The surface that this binder covers, on a bacterial YdhG-like domain-containing protein, is a stretch of β-sheet beside a patch of aromatic and aliphatic side chains, rimmed by loops that carry charged residues. The binder is a helical minibinder of 63 residues that lays its second helix across this surface.

Target sequence: MPRQSDFQALFERLKAILEPYAPHLEVKSDQPGEYALYTHHKRPDGYQFAFGSVQVKKNYVSYHLIPLYNHPELLEKISPALRKRMQGKSCFNFKAADPALLEELSQLTQRGFERFKATGWVS

Starting design: PNGEKMSLAEFAAHVRRLKAEGYSAGELRMLMAGMKAARDSVNDSMEEAEAVDRVNDELEKLL

Co-folded model of the target and the binder:
């Protein structure tokens, strides 16, 4: 059963989409099967706001892009194929690497990052 | 914790409290999406993931 090793390879491809943003953010988790980036913004009670993450799950690899929840207009131009991978309004679930979808997701992630910069969540 | 161990009813009440404490709509949306990511990190059930989405959809109406 190579599904978990296939998911690990898929996870690495998705993590690579997020990794370029790490210098602007805080890496809160960097483990086999989980990578999470948070903004530097914290409330006085210590709550810290997330940017994005990727996790290996039993049946898929999950990719979360928090800016989509604040900026749903970013989803208006995504392909039907990428939209079919969505679960909820800020999460994508993948079972296999699709280079065209991963490239589209990379571009979407960049737009989300630019929106967080423009609105002060990232410096 | 970051909401991954709260019931969905407890999380909804928490979001309402944070709104009353002065969290902006943008902050609350980030919390709601972040809670979903945190719960998905520890949960493999699509049924639970969809339940989270329903709670967040209801909470969005308050923002």
């Amino acid at each position: 059963m190579p599904r978990q090793s296939d998911f690990q390879a898929l996870f690495e491809r998705l993590k690579a989409i997020l990794e370029p943003y790490a210098p602007h953010l805080e890496v809160k988790s960097d483990q086999p099967g989980e990578y999470a980036l948070y903004t530097h913004h914290k409330r006085p009670d210590g709550y810290q706001f997330a940017f994005g993450s990727v996790q290996v799950k039993k049946n898929y690899v999950s990719y979360h892009l928090i800016p989509l929840y604040n900026h749903p207009e970013l989803l208006e131009k995504i392909s039907p194929a990428l939209r079919k991978r969505m679960q909820g309004k800020s999460c994508f679930n993948f079972k296999a690497a699709d280079p065209a979808l991963l490239e589209e997701l990379s571009q979407l992630t960049q737009r989300g990052f630019e929106r967080f910069k423009a609105t002060g969540w990232v410096s | 914790p970051n909401g991954e161990k709260m019931s969905l009813a407890e999380f909804a009440a928490h979001v309402r409290r944070l709104k009353a404490e002065g969290y902006s709509a943008g902050e609350l949306r980030m919390l709601m999406a972040g809670m979903k990511a945190a719960r998905d990190s520890v949960n493999d059930s699509m049924e639970e993931a969809e339940a989270v989405d329903r709670v967040n959809d209801e909470l969005e109406k308050l923002l």

All structures and effects on binding here are computational predictions, and none has been measured. Each round makes substitutions in the best design so far and is compared with it.

## Round 1: D44E/D53N

Binder D44, in a loop, forms a salt bridge with target K57 and contacts target K58, while binder D53, in helix 3, hydrogen-bonds to target Q87. The thing to know about D44E/D53N is that it is predicted to weaken the interaction greatly. No reliable binding geometry emerges. Even conservative substitutions may upset polar contacts that depend on reach or charge, but neither can be singled out.

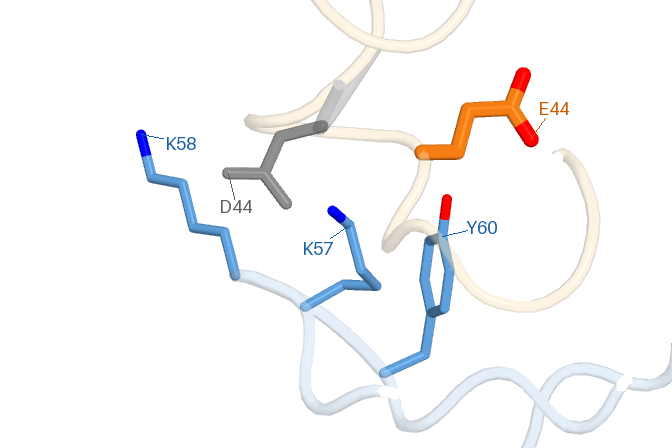
D44E, laid onto the earlier design's pose near target K57, K58 and Y60, with the old side chain gray, the new one orange and target residues blue. The close-ups each come from a single predicted structure, whose polar contacts are dashed; only those that persist from model to model count as bonds in the text.

## Round 2: M30S/D40I

In helix 2, binder M30 nestles among target F49, I66, F116 and W121, and binder D40 hydrogen-bonds to target H64 and, through its backbone, K57. The computed outcome of M30S/D40I is a large loss of binding. The new contacts are uncertain, but serine is probably too small and polar for the hydrophobic patch, and an isoleucine side chain cannot hydrogen-bond.

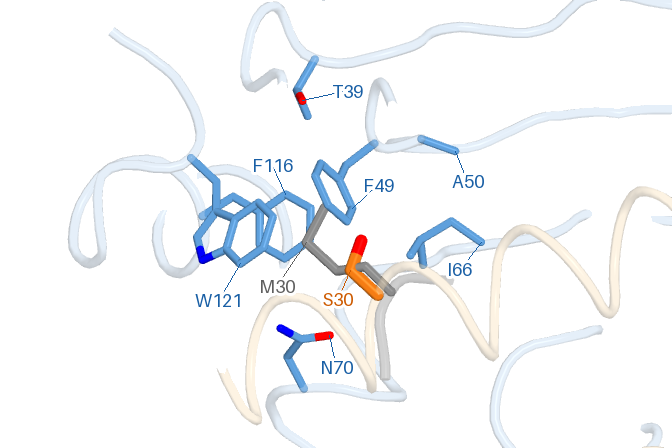
M30S among target F49, I66, F116 and W121.

## Round 3: R29Y/S41R

Along the same helix, binder R29 lies against target Y69 and N70, and binder S41 contacts target E34, Q55 and K57. All told, the R29Y/S41R variant is expected to bind far more weakly. It cannot be placed with confidence. Arginine may crowd the space that serine occupies, or tyrosine may fit poorly where a flexible chain lay.

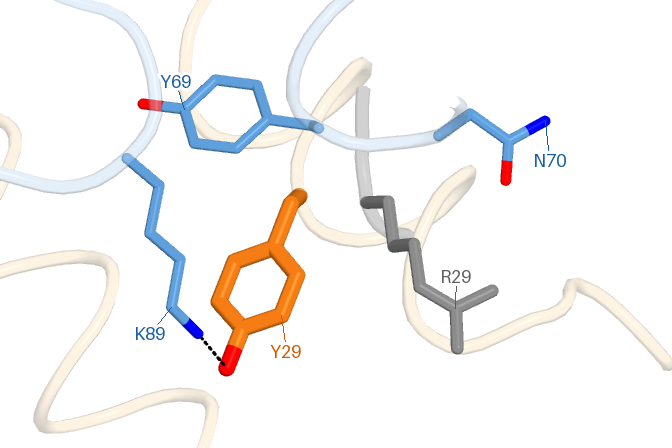
R29Y near target Y69, N70 and K89.

## Round 4: G34I/D44Q

Binder G34, in helix 2, only grazes target I66, and binder D44 pairs with target K57. Following G34I/D44Q, the modelled complex shows severely impaired binding. Its geometry is unresolved, though branched bulk close to the target and the loss of a negative charge are both plausible causes.

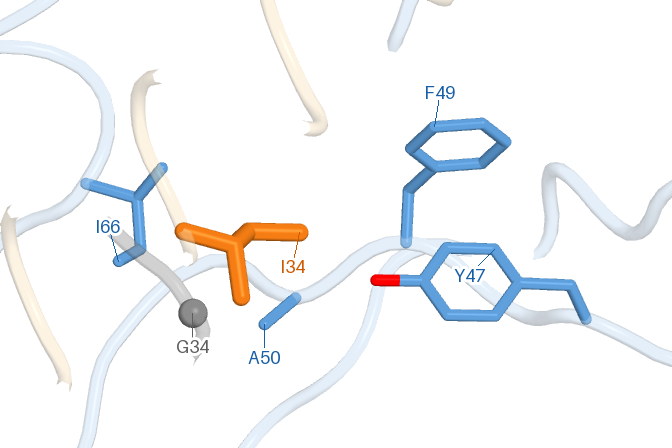
G34I near target Y47, F49, A50 and I66.

## Round 5: R29E

Binder R29, resting on target Y69 and N70, now changes alone. Swapping in R29E is predicted to leave a much weaker binder. No dependable complex results, so this position matters in itself. Arginine's long chain and flat, positive tip probably suit the target's tyrosine ring better than a shorter, negative side chain does.

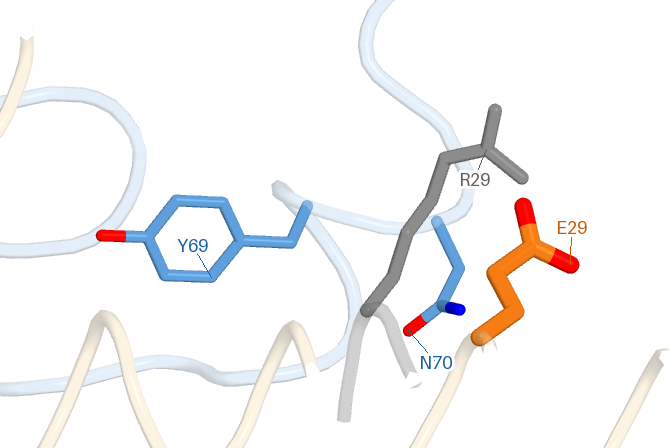
R29E beside target Y69 and N70.

## Round 6: Y23W/D53L

Binder Y23, in the loop before helix 2, lies against target R43 and hydrogen-bonds to it, while binder D53 bonds to target Q87. Y23W/D53L sharply weakens predicted binding. The binder's placement is uncertain, but each substitution removes a hydrogen-bonding group, and either could account for the loss.

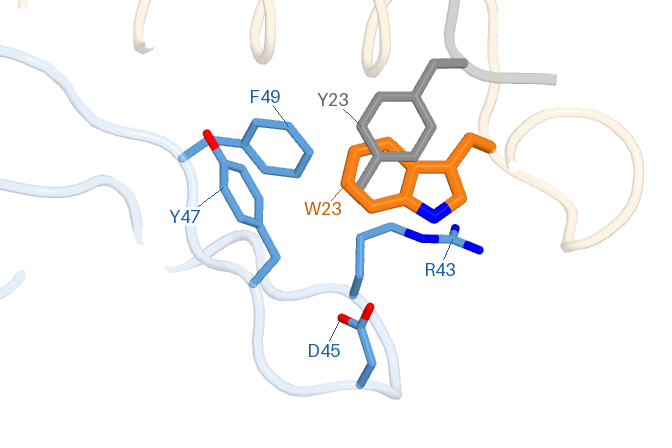
Y23W near target R43, D45, Y47 and F49.

## Round 7: N2K/M32H

Binder N2, in the N-terminal loop, brushes target Y47, and binder M32, in helix 2, leans on target Y69. The main point about N2K/M32H is that it greatly weakens the computed interaction. The new contacts cannot be read reliably. Histidine may cover the tyrosine less well than flexible, nonpolar methionine, although the lysine could also contribute.

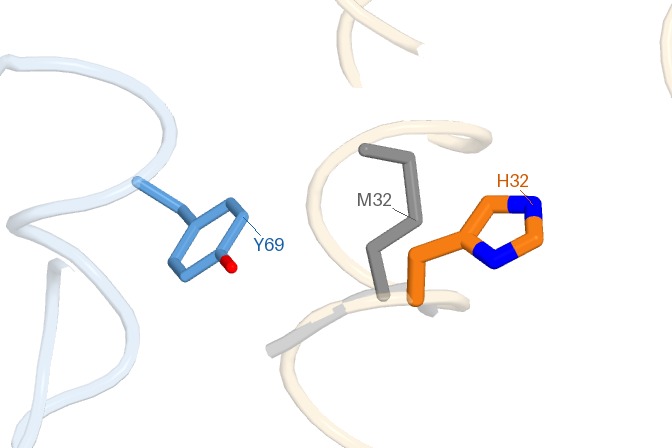
M32H beside target Y69.

## Round 8: D40K

Binder D40 hydrogen-bonds to target H64 through its side chain and to target K57 through its backbone. The predicted outcome of D40K is essentially no change in binding, and it is not kept. The lysine forms a salt bridge with target E34, but the old bonds disappear, as does the salt bridge from binder D44 to target K57. Gains and losses appear to cancel.

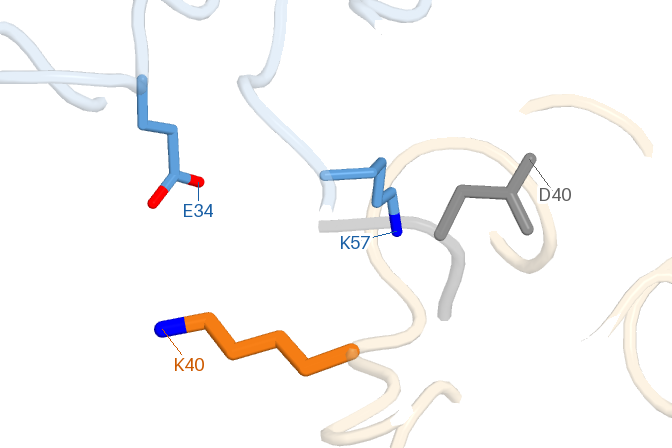
D40K near target E34 and K57, with the old binder laid onto the new pose.

## Round 9: E27D/N43L

Binder E27, in helix 2, lies against target F49 and W121, and binder N43, in the following loop, makes a backbone hydrogen bond to target K57. All told, the E27D/N43L variant is modelled as binding much more weakly. No trustworthy arrangement is found. Aspartate may fall short of the aromatic rings, or leucine may disfavor the loop's shape.

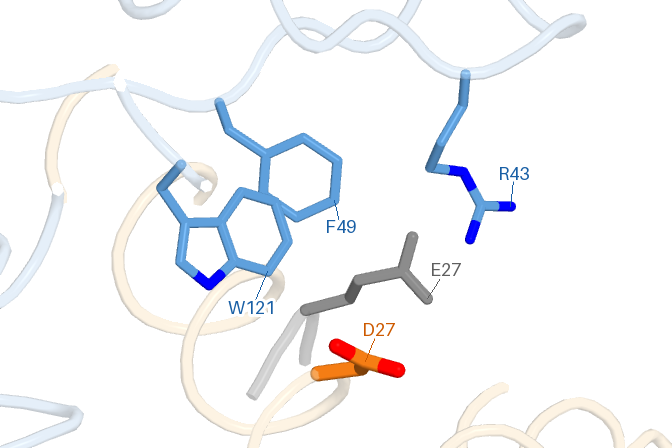
E27D near target R43, F49 and W121.

## Round 10: D53L

Binder D53, the hydrogen-bond partner of target Q87, is replaced by itself. Following D53L, the complex shows greatly impaired binding in the prediction. Although the geometry is unclear, the likely fault is a nonpolar group facing a polar target loop. This substitution could explain round 6 without any harm from Y23W.

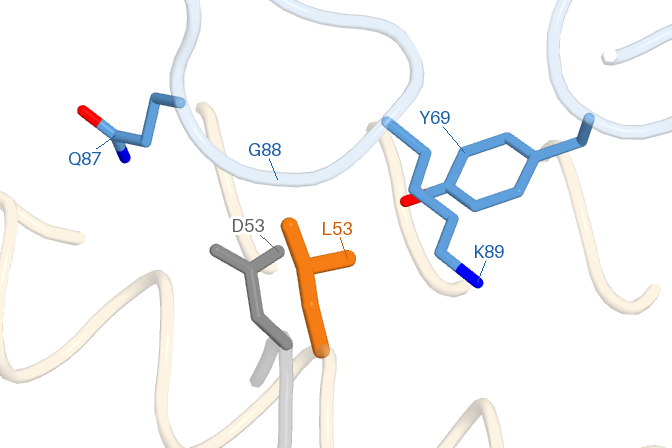
D53L near target Y69, Q87, G88 and K89.

## Round 11: R29F/K36W

Binder R29 contacts target Y69 and N70, while binder K36, in helix 2, lies along target H64 and hydrogen-bonds to target Q87. Swapping in R29F/K36W is expected to leave a weaker binder. The phenylalanine retains only target Y69, and the tryptophan finds no lasting partner. The binder shifts, losing the backbone bond from its G26 to target N70, which suggests that the rings do not fit the original arrangement.

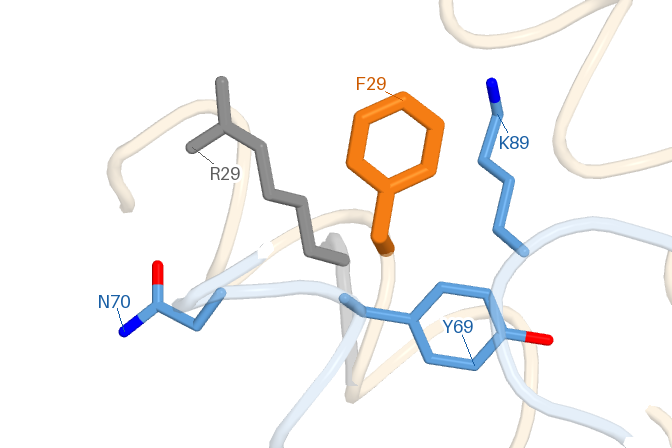
R29F near target Y69, N70 and K89.

## Round 12: R29F/D40Y

Binder R29, on target Y69 and N70, changes together with binder D40, which bonds to target H64 and K57. R29F/D40Y weakens modelled binding. The phenylalanine again rests on target Y69, and the new tyrosine scarcely reaches target K57. As in round 11, the binder shifts and its G26, E27 and M32 lose contacts, which points toward the shared R29F without isolating it.

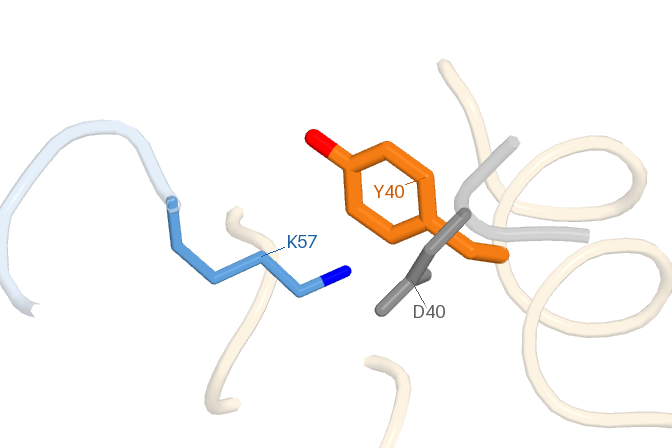
D40Y near target K57, with the old binder laid onto the new pose.

## Round 13: K36T/N43K

Binder K36 spans target H64 and Q87, and the backbone of binder N43 bonds to target K57. The thing to know about K36T/N43K is that it is computed to weaken the interaction severely. No clear binding mode remains. Threonine probably lacks the reach of lysine, and a positive charge at binder position 43 may be repelled by target K57 and K58.

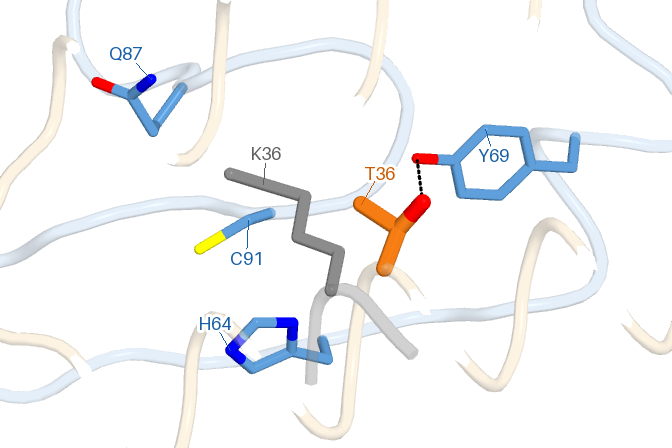
K36T near target H64, Y69, Q87 and C91.

## Round 14: G3F

Binder G3, in the N-terminal loop, has no persistent contact with the target. The predicted outcome of G3F is a large improvement in binding, and the variant becomes the best design so far. The phenylalanine settles against target Y47. Several contacts rearrange elsewhere, but the simplest explanation is that the paired rings bury nonpolar surface and add an anchor outside helix 2.

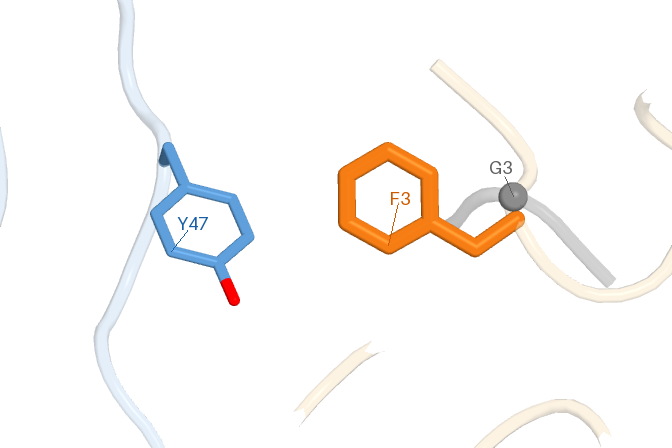
G3F beside target Y47.

## Round 15: A37M/D40S

In the design carrying G3F, binder A37, in helix 2, touches target H64 and makes a backbone bond to target Q55. Binder D40 bonds to target H64 and now forms a salt bridge with target K57. All told, the A37M/D40S variant is predicted to bind more strongly, and both substitutions are carried forward.

The methionine spreads over target Y38, A50, G52, S53, H64 and I66, apparently filling a hollow that alanine leaves empty. The serine gives up the salt bridge but hydrogen-bonds to target Q55 and H64. Either change or both may supply the gain.

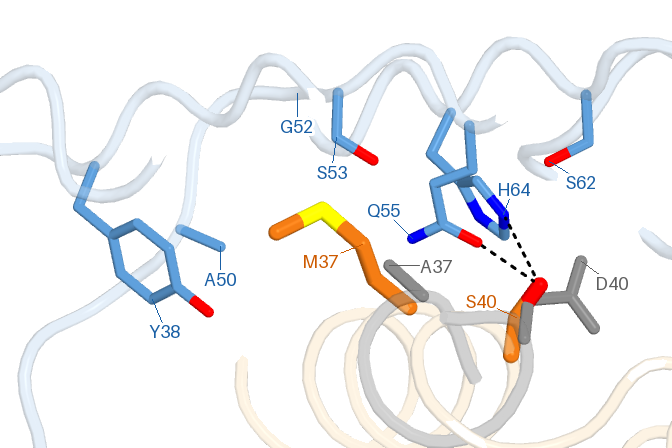
A37M/D40S among target Y38, A50, G52, S53, Q55 and H64.

## Round 16: G26E

Binder G26, early in helix 2, hydrogen-bonds through its backbone to target N70. Following G26E, the modelled complex shows about the same binding, so glycine stays. The glutamate keeps the backbone bond and adds packing and a hydrogen bond with target W121. The cost of desolvating a charge, or contacts lost elsewhere, may offset these additions.

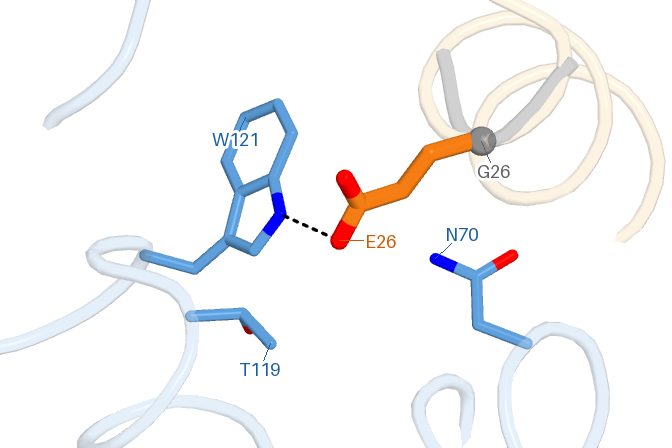
G26E near target N70, T119 and W121.

## Round 17: H14Y/Y23V

Binder H14, in helix 1, has no stable partner on the target, whereas binder Y23 lies against and bonds to target R43. Swapping in H14Y/Y23V is expected to leave a stronger binder, and both substitutions are kept. The new tyrosine hydrogen-bonds to target R43 and D45 and rests on the latter, while the valine hardly meets target R43. A tyrosine seems better placed to grip this loop from position 14, though the substitutions are not tested separately.

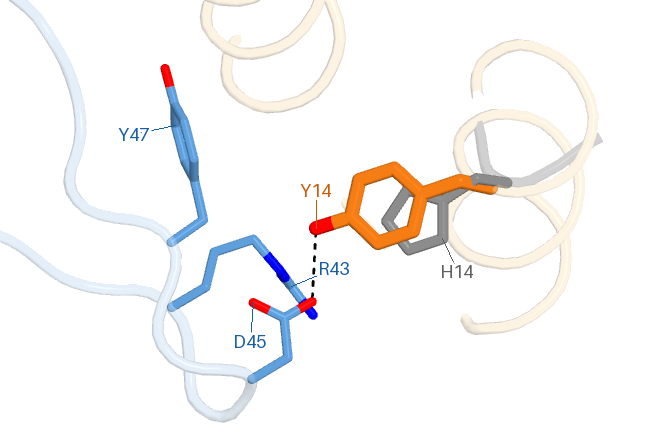
H14Y near target R43, D45 and Y47.

## Round 18: L18E/D53N

Binder L18, in helix 1, leans on target R43, and binder D53 now bonds to target Q87 and the backbone of target G88. L18E/D53N has no appreciable effect on predicted binding and is not kept. The glutamate gains a salt bridge with target R43 but sits near the like charge of target D45, and the asparagine loses the aspartate's hydrogen bonds. These effects may balance, or this design may depend less on position 53 than the starting one does.

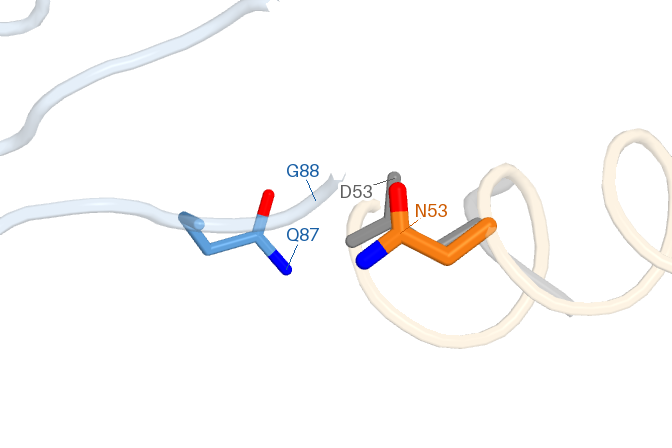
D53N beside target Q87 and G88.

## Round 19: G34F/S41Q

Binder G34 skims target Y47 and I66, and binder S41 makes a backbone bond to target Q55. The main point about G34F/S41Q is that it weakens the computed interaction, so it is set aside. The phenylalanine reaches target Y38, Q48 and A50, and the glutamine lies on target E34 and Q55. Yet binder L31 parts from target Y47, and binder P1 from target D45, so the added bulk may displace existing packing.

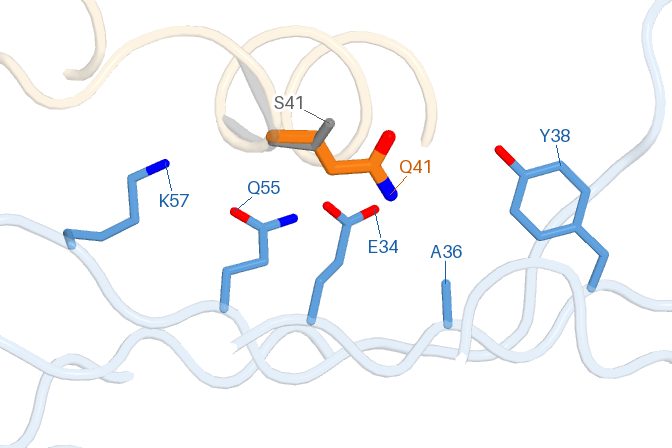
S41Q near target E34, Y38, Q55 and K57.

## What the target wants from a binder

The best design overall is that of round 17. It carries G3F/H14Y/Y23V/A37M/D40S and is predicted to bind far better than the starting design, with a confidently modelled interface.

Final design: PNFEKMSLAEFAAYVRRLKAEGVSAGELRMLMAGMKMARSSVNDSMEEAEAVDRVNDELEKLL

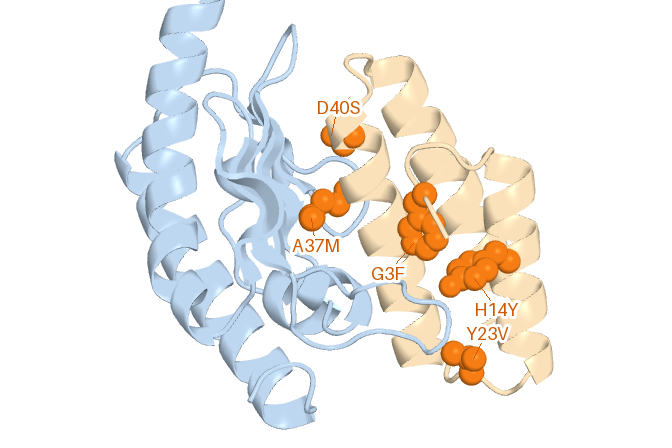
The whole final complex, with the target pale blue, the binder pale orange and the side chains that differ from the start as orange spheres.

The predictions favor a central helix with flexible, nonpolar side chains: binder M30 in the patch of target F49, I66, F116 and W121, binder M37 against the sheet, and binder M32 on target Y69. Beside them they favor arginine at binder position 29, long side chains at 27 and 36, and small polar ones at 40 and 41, although lysine is tolerated at 40. At the rim they favor an aromatic ring at binder position 3 for target Y47, a tyrosine at 14 for target R43 and D45, and aspartates at 44 and 53 for target K57 and Q87, respectively.

The evidence is clearest for binder positions 3, 29 and 53, where single substitutions change the outcome. The predictions argue against a negative charge at 29 and a nonpolar residue at 53. Less certainly, because the substitutions come in pairs, they also argue against shortening 27, 30 or 36, placing rings at 29 or 36, and adding bulk at 34 or 41.